# Tuning a minibinder against a TonB C-terminal domain-containing protein

The target was a TonB C-terminal domain-containing protein from Flavobacteriaceae.

Target sequence: MKKILLITFFVIGGMGVSNAQEQTTPVWPGCENAEDQKACFNQKLSEHVRNNYEYPMNDNNEYVRGKVTVSFDINEEGKVVVNSVEGPEPEVNQAAREMLNKIPKMKPGTLQGEPDSRTFTVPFNF

Starting binder: SEEEIEKAKESYVLMQFLINSLPRPPEELKSLEYYKEKFKEYMKENGLEGSKELLEDFEEELKKIFSQ

Predicted structure:
């Protein structure tokens, strides 16, 4: 009498491991070989903000500061699309939008192995 | 998985601190040691005070910032 385990061996022996089930993070240039893609993306985003945000100045040569919440997509083509930039200081909002527009095109994120649009909502304290 | 969720939380915590708690005009930066202590406090607030890996990751990023 054969046991159910023998049938299980035949089913498990199929090895085609395609992990198209997961949602994956967009791949920022330079993260192609990172062990932790999410960490690499977050690191690159933080570097981008530091290197590319330019503080606006008022008539007294003082930085205009403020909080802003941004929403942007990285679409199926890997391009950044700014959805909203919301904060109390118009000059900060504009500077934030200009910084987001400098984000490079990248490999898009995936869902079930297919490119998908990923939405990011990020609060900034500028 | 729970491991993946925890790593994602650590990555988000690191990104948020680097973006929102470090000043961008270079003249407003305080010492490296100041930010190390502030990040340890932030880790504690987020339940991550035992993560040596997260603290090491932060220190590596901080050194890059201060070498610019």
């Amino acid at each position: 009498m054969k046991k159910i385990l023998l049938i299980t061996f035949f089913v498990i022996g199929g090895m085609g491991v395609s992990n198209a089930q997961e949602q994956t993070t967009p791949v920022w240039p330079g993260c192609e070989n990172a062990e932790d893609q999410k960490a690499c993306f977050n690191q690159k985003l933080s570097e981008h903000v530091r290197n590319n945000y330019e503080y606006p100045m008022n008539d007294n040569n003082e930085y205009v500061r403020g909080k802003v919440t941004v929403s942007f997509d990285i679409n199926e083509e890997g391009k950044v699309v700014v959805n909203s930039v919301e904060g109390p200081e118009p000059e900060v909002n504009q500077a934030a939008r200009e910084m987001l527009n400098k984000i490079p095109k990248m490999k898009p994120g995936t869902l079930q192995g297919e490119p998908d649009s990923r939405t990011f909502t990020v609060p900034f304290n500028f | 998985s729970e491991e993946e969720i925890e790593k994602a939380k650590e990555s988000y915590v690191l990104m948020q601190f680097l973006i929102n708690s470090l000043p961008r005009p270079p003249e407003e930066l305080k010492s490296l040691e100041y930010y190390k202590e502030k990040f340890k406090e932030y880790m504690k607030e987020n339940g991550l005070e035992g993560s040596k890996e997260l603290l090491e990751d932060f220190e590596e990023e901080l050194k890059k910032i201060f070498s610019q």

All structures and outcomes here were predicted by computation, not measured in experiments.

## 1. E28W

The binder's loop residue Glu28, which formed a salt bridge with the target's Arg65, became tryptophan. The variant was predicted to stick about as well as the starting design, which remained the incumbent. Trp28 lay against the target's Tyr55, Tyr63 and Arg65, and that packing may have offset the lost charge pair.

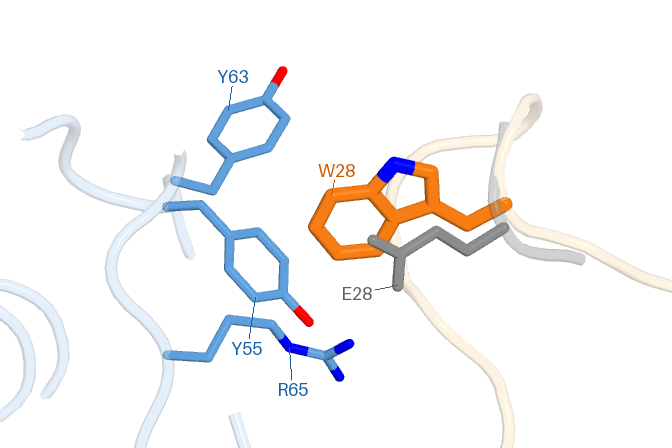
E28W beside the target's Tyr55, Tyr63 and Arg65, with the old side chain gray, the new one orange and target residues blue. These views use one predicted model apiece and draw its polar contacts as dashes; some don't hold up in repeat predictions, and the text doesn't count them.

## 2. A8E, Q16M and L32K

In the binder's first helix, Ala8 grazed the target's Lys38 and Gln16 rested on its Pro123. Leu32, in the second helix, had no lasting target contact. Together, the mutations helped predicted binding, and this variant became the incumbent.

Glu8 formed a salt bridge with Lys38, Met16 stayed on Pro123, and Lys32 found no partner. The binder's Ile5 also reached the target's Met15. The charge pair and a greasier neighbor for proline were plausible contributors, though neither was tested alone.

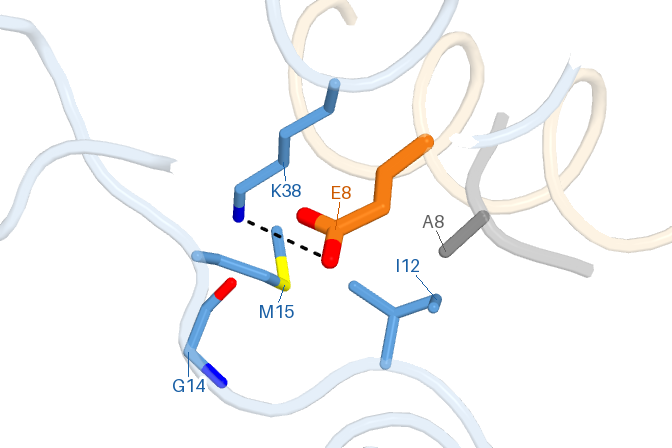
A8E with the target's Lys38, Ile12, Gly14 and Met15.

## 3. K64R

Lys64, in the binder's third helix, made a salt bridge with the target's Glu47. Swapping it for arginine increased predicted binding, and the mutation was carried forward. Arg64 only brushed the target's Gln43 and Glu47, the binder shifted, and its Ile5 contact disappeared. These contacts did not explain the gain.

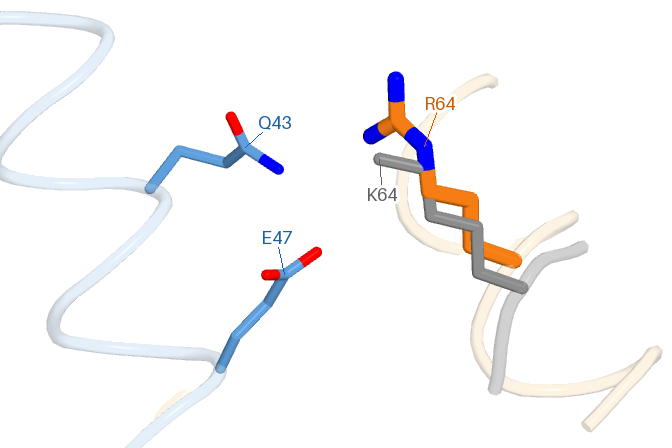
K64R near the target's Gln43 and Glu47.

## 4. R24K

The binder's loop residue Arg24 lay against the target's Arg50, Tyr53 and Tyr55. For lysine here, the computed verdict was unfavorable, so arginine stayed. Lys24 lost that packing and sat near the target's Arg65, another positive charge. Charge alone was apparently insufficient: arginine's flat guanidinium group may have suited this aromatic patch better than lysine's small amine.

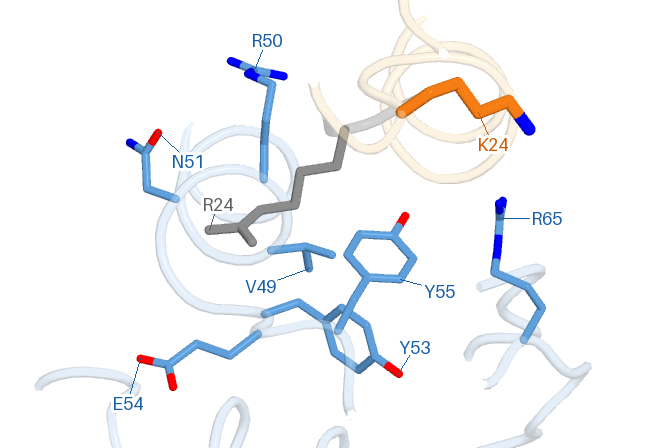
R24K among the target's Arg50, Tyr53, Tyr55 and Arg65.

## 5. E8A, S11W and I65D

On the binder's first helix, Glu8 paired with the target's Lys38, while Ser11 touched its Ala39 and hydrogen-bonded to its Asn42. Ile65, on the third helix, leaned on the target's Arg50. The variant was predicted to stick far worse than the incumbent and was dropped.

Ala8 lost the salt bridge, and Trp11 kept Ala39 but lost the hydrogen bond. Although Asp65 gained a salt bridge with Arg50, the binder moved, and its Arg24 left the target's Arg50 and Tyr55. The new charge pair seemingly could not repay those losses.

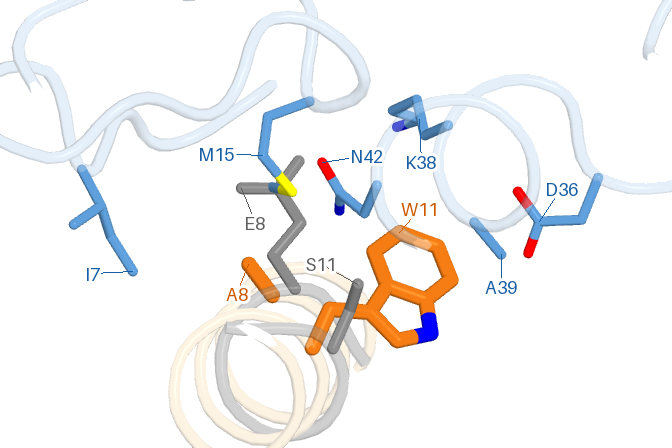
S11W and E8A with the target's Lys38, Ala39 and Asn42.

## 6. P26K

Pro26 sat in the binder's loop without a consistent target partner. Changing it to lysine hurt predicted binding, so proline was retained. Lys26 reached the target's Tyr63, but the binder repositioned: its Arg24 and Ile65 came off the target's Arg50, and Glu27 replaced Glu28 in pairing with the target's Arg65. Proline's rigid ring may have held the loop in shape for its neighbors.

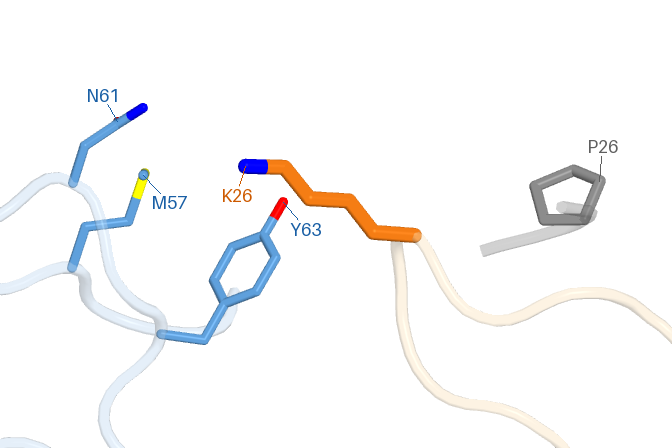
P26K near the target's Met57, Asn61 and Tyr63, with the old binder overlaid on the new pose.

## 7. N20H, E27M and E61L

Asn20, in the binder's first helix, hydrogen-bonded to the target backbone at Pro123 and Asn125 and touched Phe124 and Asn125. The loop's Glu27 skimmed the target's Tyr63, and the third helix's Glu61 met the target's Gln43, close to Glu47. Predicted binding fell sharply, and the incumbent stood.

His20 still touched Asn125 but lost the backbone bonds. Leu61 stayed on Gln43. In the shifted complex, Met27 covered the target's Tyr55 and Tyr63, which the binder's Pro25 had left. Losing asparagine's amide bonds was one likely cost, and the rearranged loop contacts another.

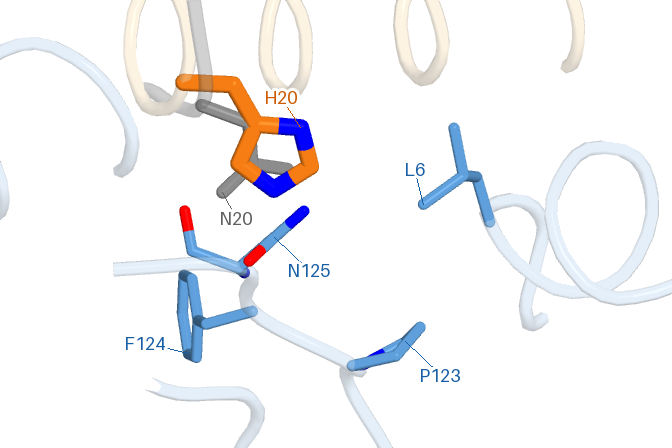
N20H beside the target's Pro123, Phe124 and Asn125.

## 8. S11W, P23W and I65W

The binder's Ser11 contacted the target's Ala39 and Asn42. Its loop residue Pro23 made a backbone hydrogen bond to the target's Arg50, which Ile65 also touched. With tryptophan at all three, the computed verdict was strongly unfavorable, and none was kept. No reliable bound arrangement emerged. The bulky rings may have crowded the interface, but no single mutation could be blamed.

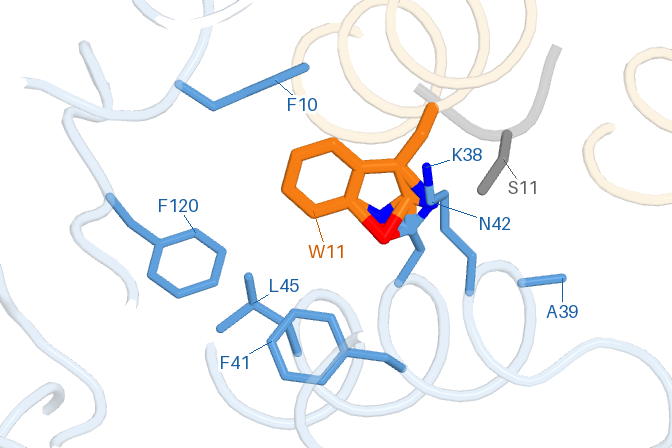
S11W among the target's Lys38, Ala39, Phe41 and Asn42.

## 9. M15S, I19S and E61H

Along the binder's first helix, Met15 rested on the target's Asn42 and Leu45, and Ile19 on its Ser46 and Phe124. The binder's Glu61 touched the target's Gln43. This variant was expected to bind far more weakly than the incumbent and was discarded. Its placement was uncertain. Small, polar serines probably could not cover Leu45 and Phe124 as the hydrophobic originals had, although His61 may also have contributed.

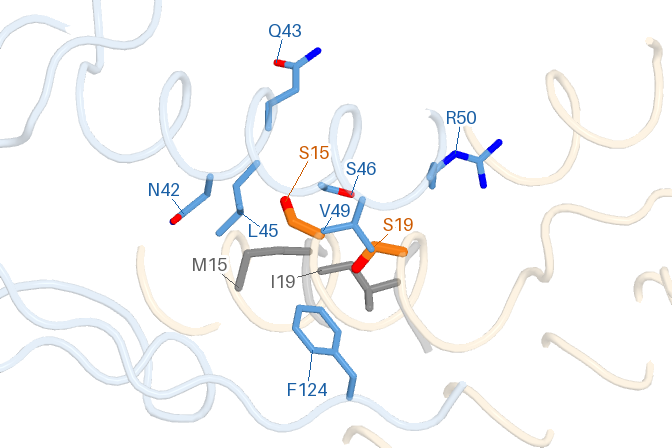
I19S and M15S with the target's Asn42, Leu45, Ser46 and Phe124.

## 10. P25I

Pro25, in the binder's loop, nestled against the target's Tyr55 and Tyr63. Isoleucine badly hurt predicted binding and was rejected. The complex was too uncertain to read new contacts from. Since isoleucine is also nonpolar, the loss suggested a need for proline's shape: its ring sits well against aromatic faces and restrains the backbone.

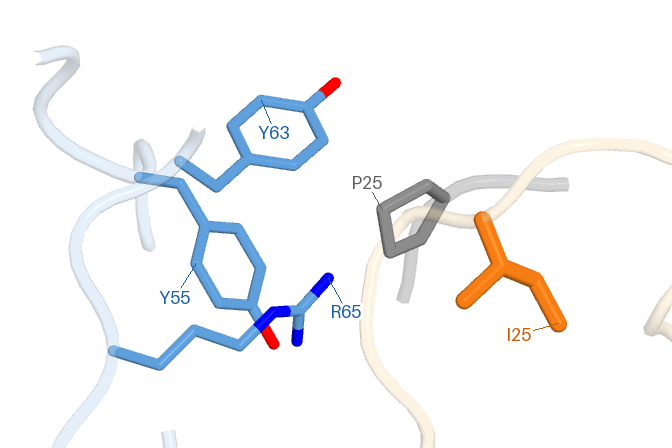
P25I by the target's Tyr55, Tyr63 and Arg65, with the variant overlaid on the earlier design's pose.

## 11. E8Q, R24H and P25W

The binder's Glu8 paired with the target's Lys38, while its Arg24 and Pro25 together covered the target's Arg50, Tyr53, Tyr55 and Tyr63. The modelled change in binding was a large decrease, leaving the incumbent in place. No dependable docking was found. Neutralizing Glu8 may have mattered, as may replacing loop residues that had each been sensitive alone.

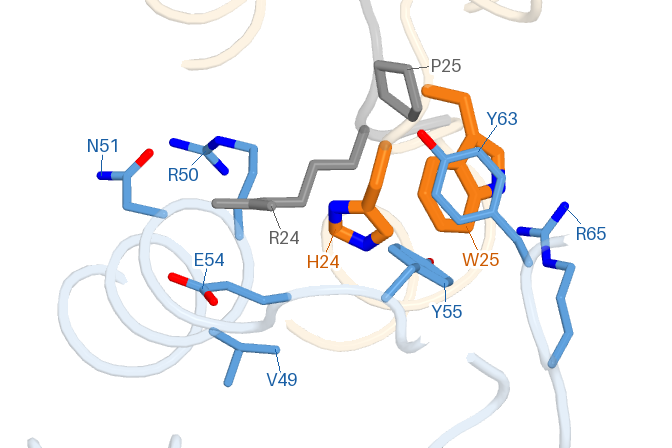
R24H and P25W with the target's Arg50, Tyr55, Tyr63 and Arg65.

## 12. I19L, L22Q and R24F

The binder's Ile19 sat on the target's Ser46 and Phe124. In the loop, Leu22 lightly touched the target's Arg50, and Arg24 lay across Arg50, Tyr53 and Tyr55. The predicted verdict was heavily unfavorable, and the variant was set aside. It had no trustworthy bound position. Losing Arg24 was a reasonable suspect, but the other mutations could not be cleared.

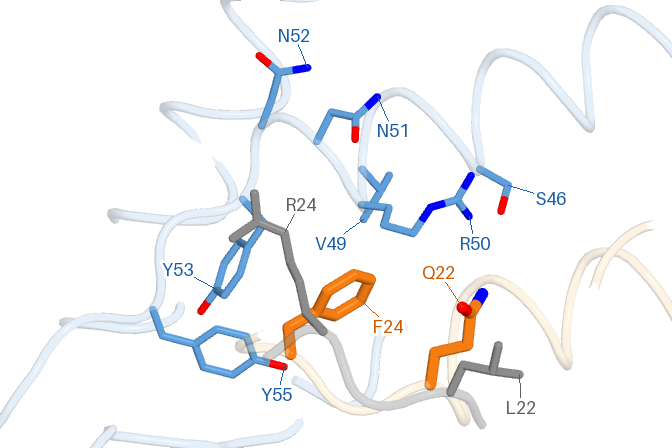
R24F and L22Q near the target's Ser46, Arg50, Tyr53 and Tyr55.

## 13. E8A, M16Q and R64K

These mutations restored three starting residues. The binder's Glu8 had paired with the target's Lys38, Met16 had rested on its Pro123, and Arg64 had grazed its Gln43 and Glu47. The variant was predicted to hold on far less well than the incumbent, which was kept.

Ala8 scarcely reached Lys38, Gln16 remained on Pro123, and Lys64 had no stable partner. The binder's Lys32 was still present, so it apparently could not sustain the earlier gains alone.

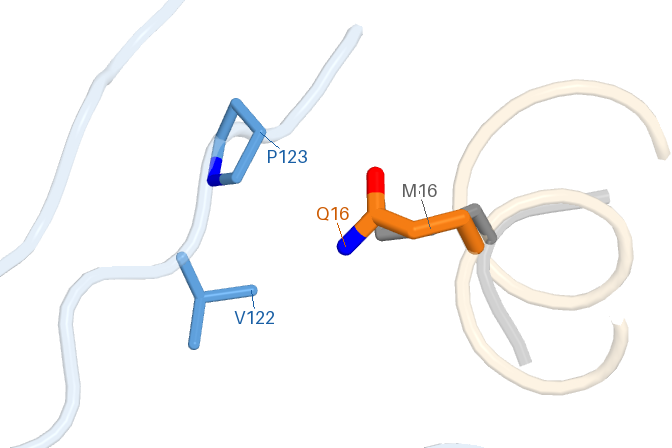
M16Q beside the target's Val122 and Pro123.

## 14. D57N

Asp57, in the binder's third helix, made no persistent contact with the target. Its change to asparagine helped predicted binding, giving a new incumbent. Asn57 made no such contact either, and the binder's Glu61 stopped packing against the target's Gln43. The contacts offered no explanation, though removing a negative charge might have acted indirectly.

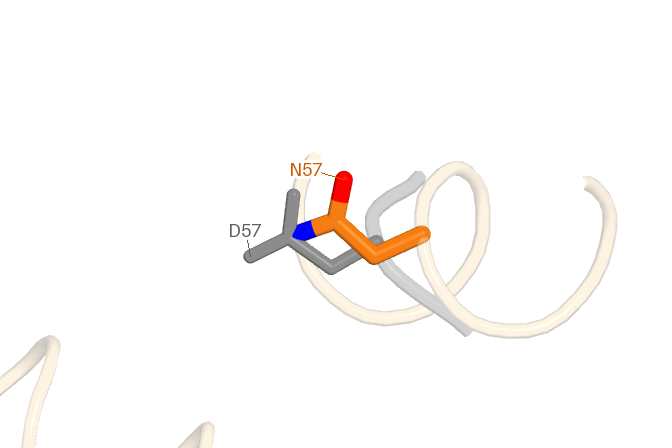
D57N, with no target residue close enough to draw.

## 15. L29R

The binder's loop residue Leu29 just reached the target's Arg50. With arginine there, computed binding decreased, so leucine stayed. Arg29 found no steady partner, and the backbone of the binder's Leu22 and Pro23 lost its hydrogen bonds to Arg50. The added positive charge may have repelled Arg50 or unsettled the loop.

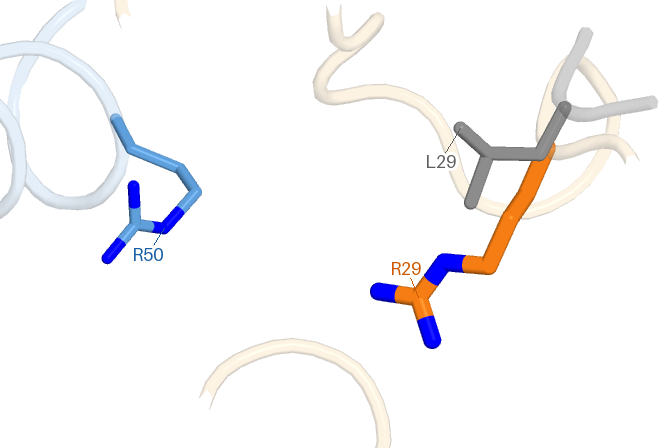
L29R with the target's Arg50.

## 16. R24N

In the incumbent, Arg24 hydrogen-bonded to the target backbone at Arg50 and Tyr53 and lay against Arg50 and Tyr55. For asparagine, the predicted verdict was very unfavorable, and the mutation was not kept. The binder could no longer be placed reliably. Asparagine was probably too short to reproduce arginine's combination of packing and hydrogen bonding.

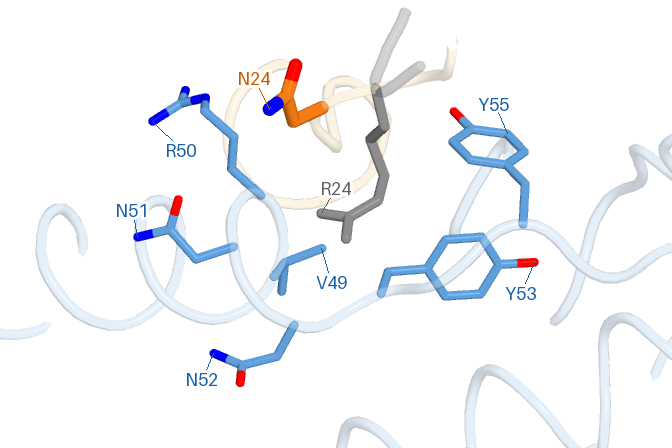
R24N among the target's Arg50, Tyr53 and Tyr55.

## The final design

Variant 14 was the best overall. It carried A8E, Q16M, L32K, D57N and K64R, and was predicted to bind far better than the start, with a confidently modelled interface.

Final binder: SEEEIEKEKESYVLMMFLINSLPRPPEELKSKEYYKEKFKEYMKENGLEGSKELLENFEEELKRIFSQ

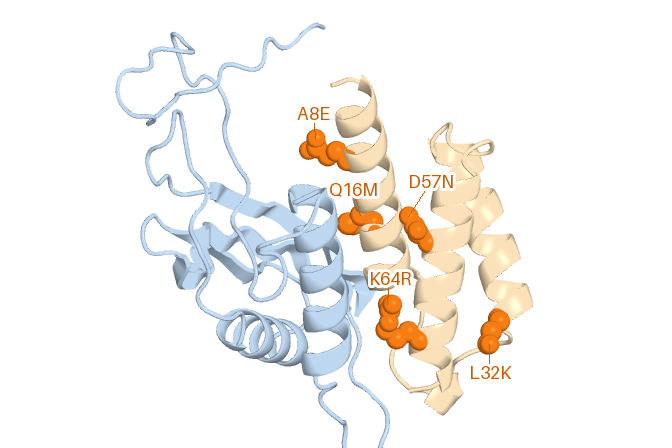
The final complex, with the target pale blue, the binder pale orange and side chains that differ from the start as orange spheres.

## What this target wants from a binder

The predictions most clearly favored a binder loop with arginine at 24 and proline at 25, facing the target's Arg50 and nearby tyrosines. Single mutations also supported keeping the binder's Pro26 and Leu29, despite their sparse contacts. Position 28 accepted either glutamate or tryptophan.

Along the first helix, the favored design offered acidic Glu8 to the target's Lys38 and small, polar Ser11 to its Asn42. Hydrophobic Met15, Met16 and Ile19 covered the target's Leu45, Pro123 and Phe124, and the binder's Asn20 bonded to the backbone of that target strand. These positions were only mutated in groups, so their individual needs remained inferences. On the third helix, the predictions preferred Asn57 and Arg64 for unclear reasons, while the retained Ile65 rested on the target's Arg50.

The predictions argued against replacing the binder's Arg24, even with lysine, removing Pro25 or Pro26, or putting arginine at 29. They also disfavored combinations that put tryptophan at 11 or serines at 15 and 19.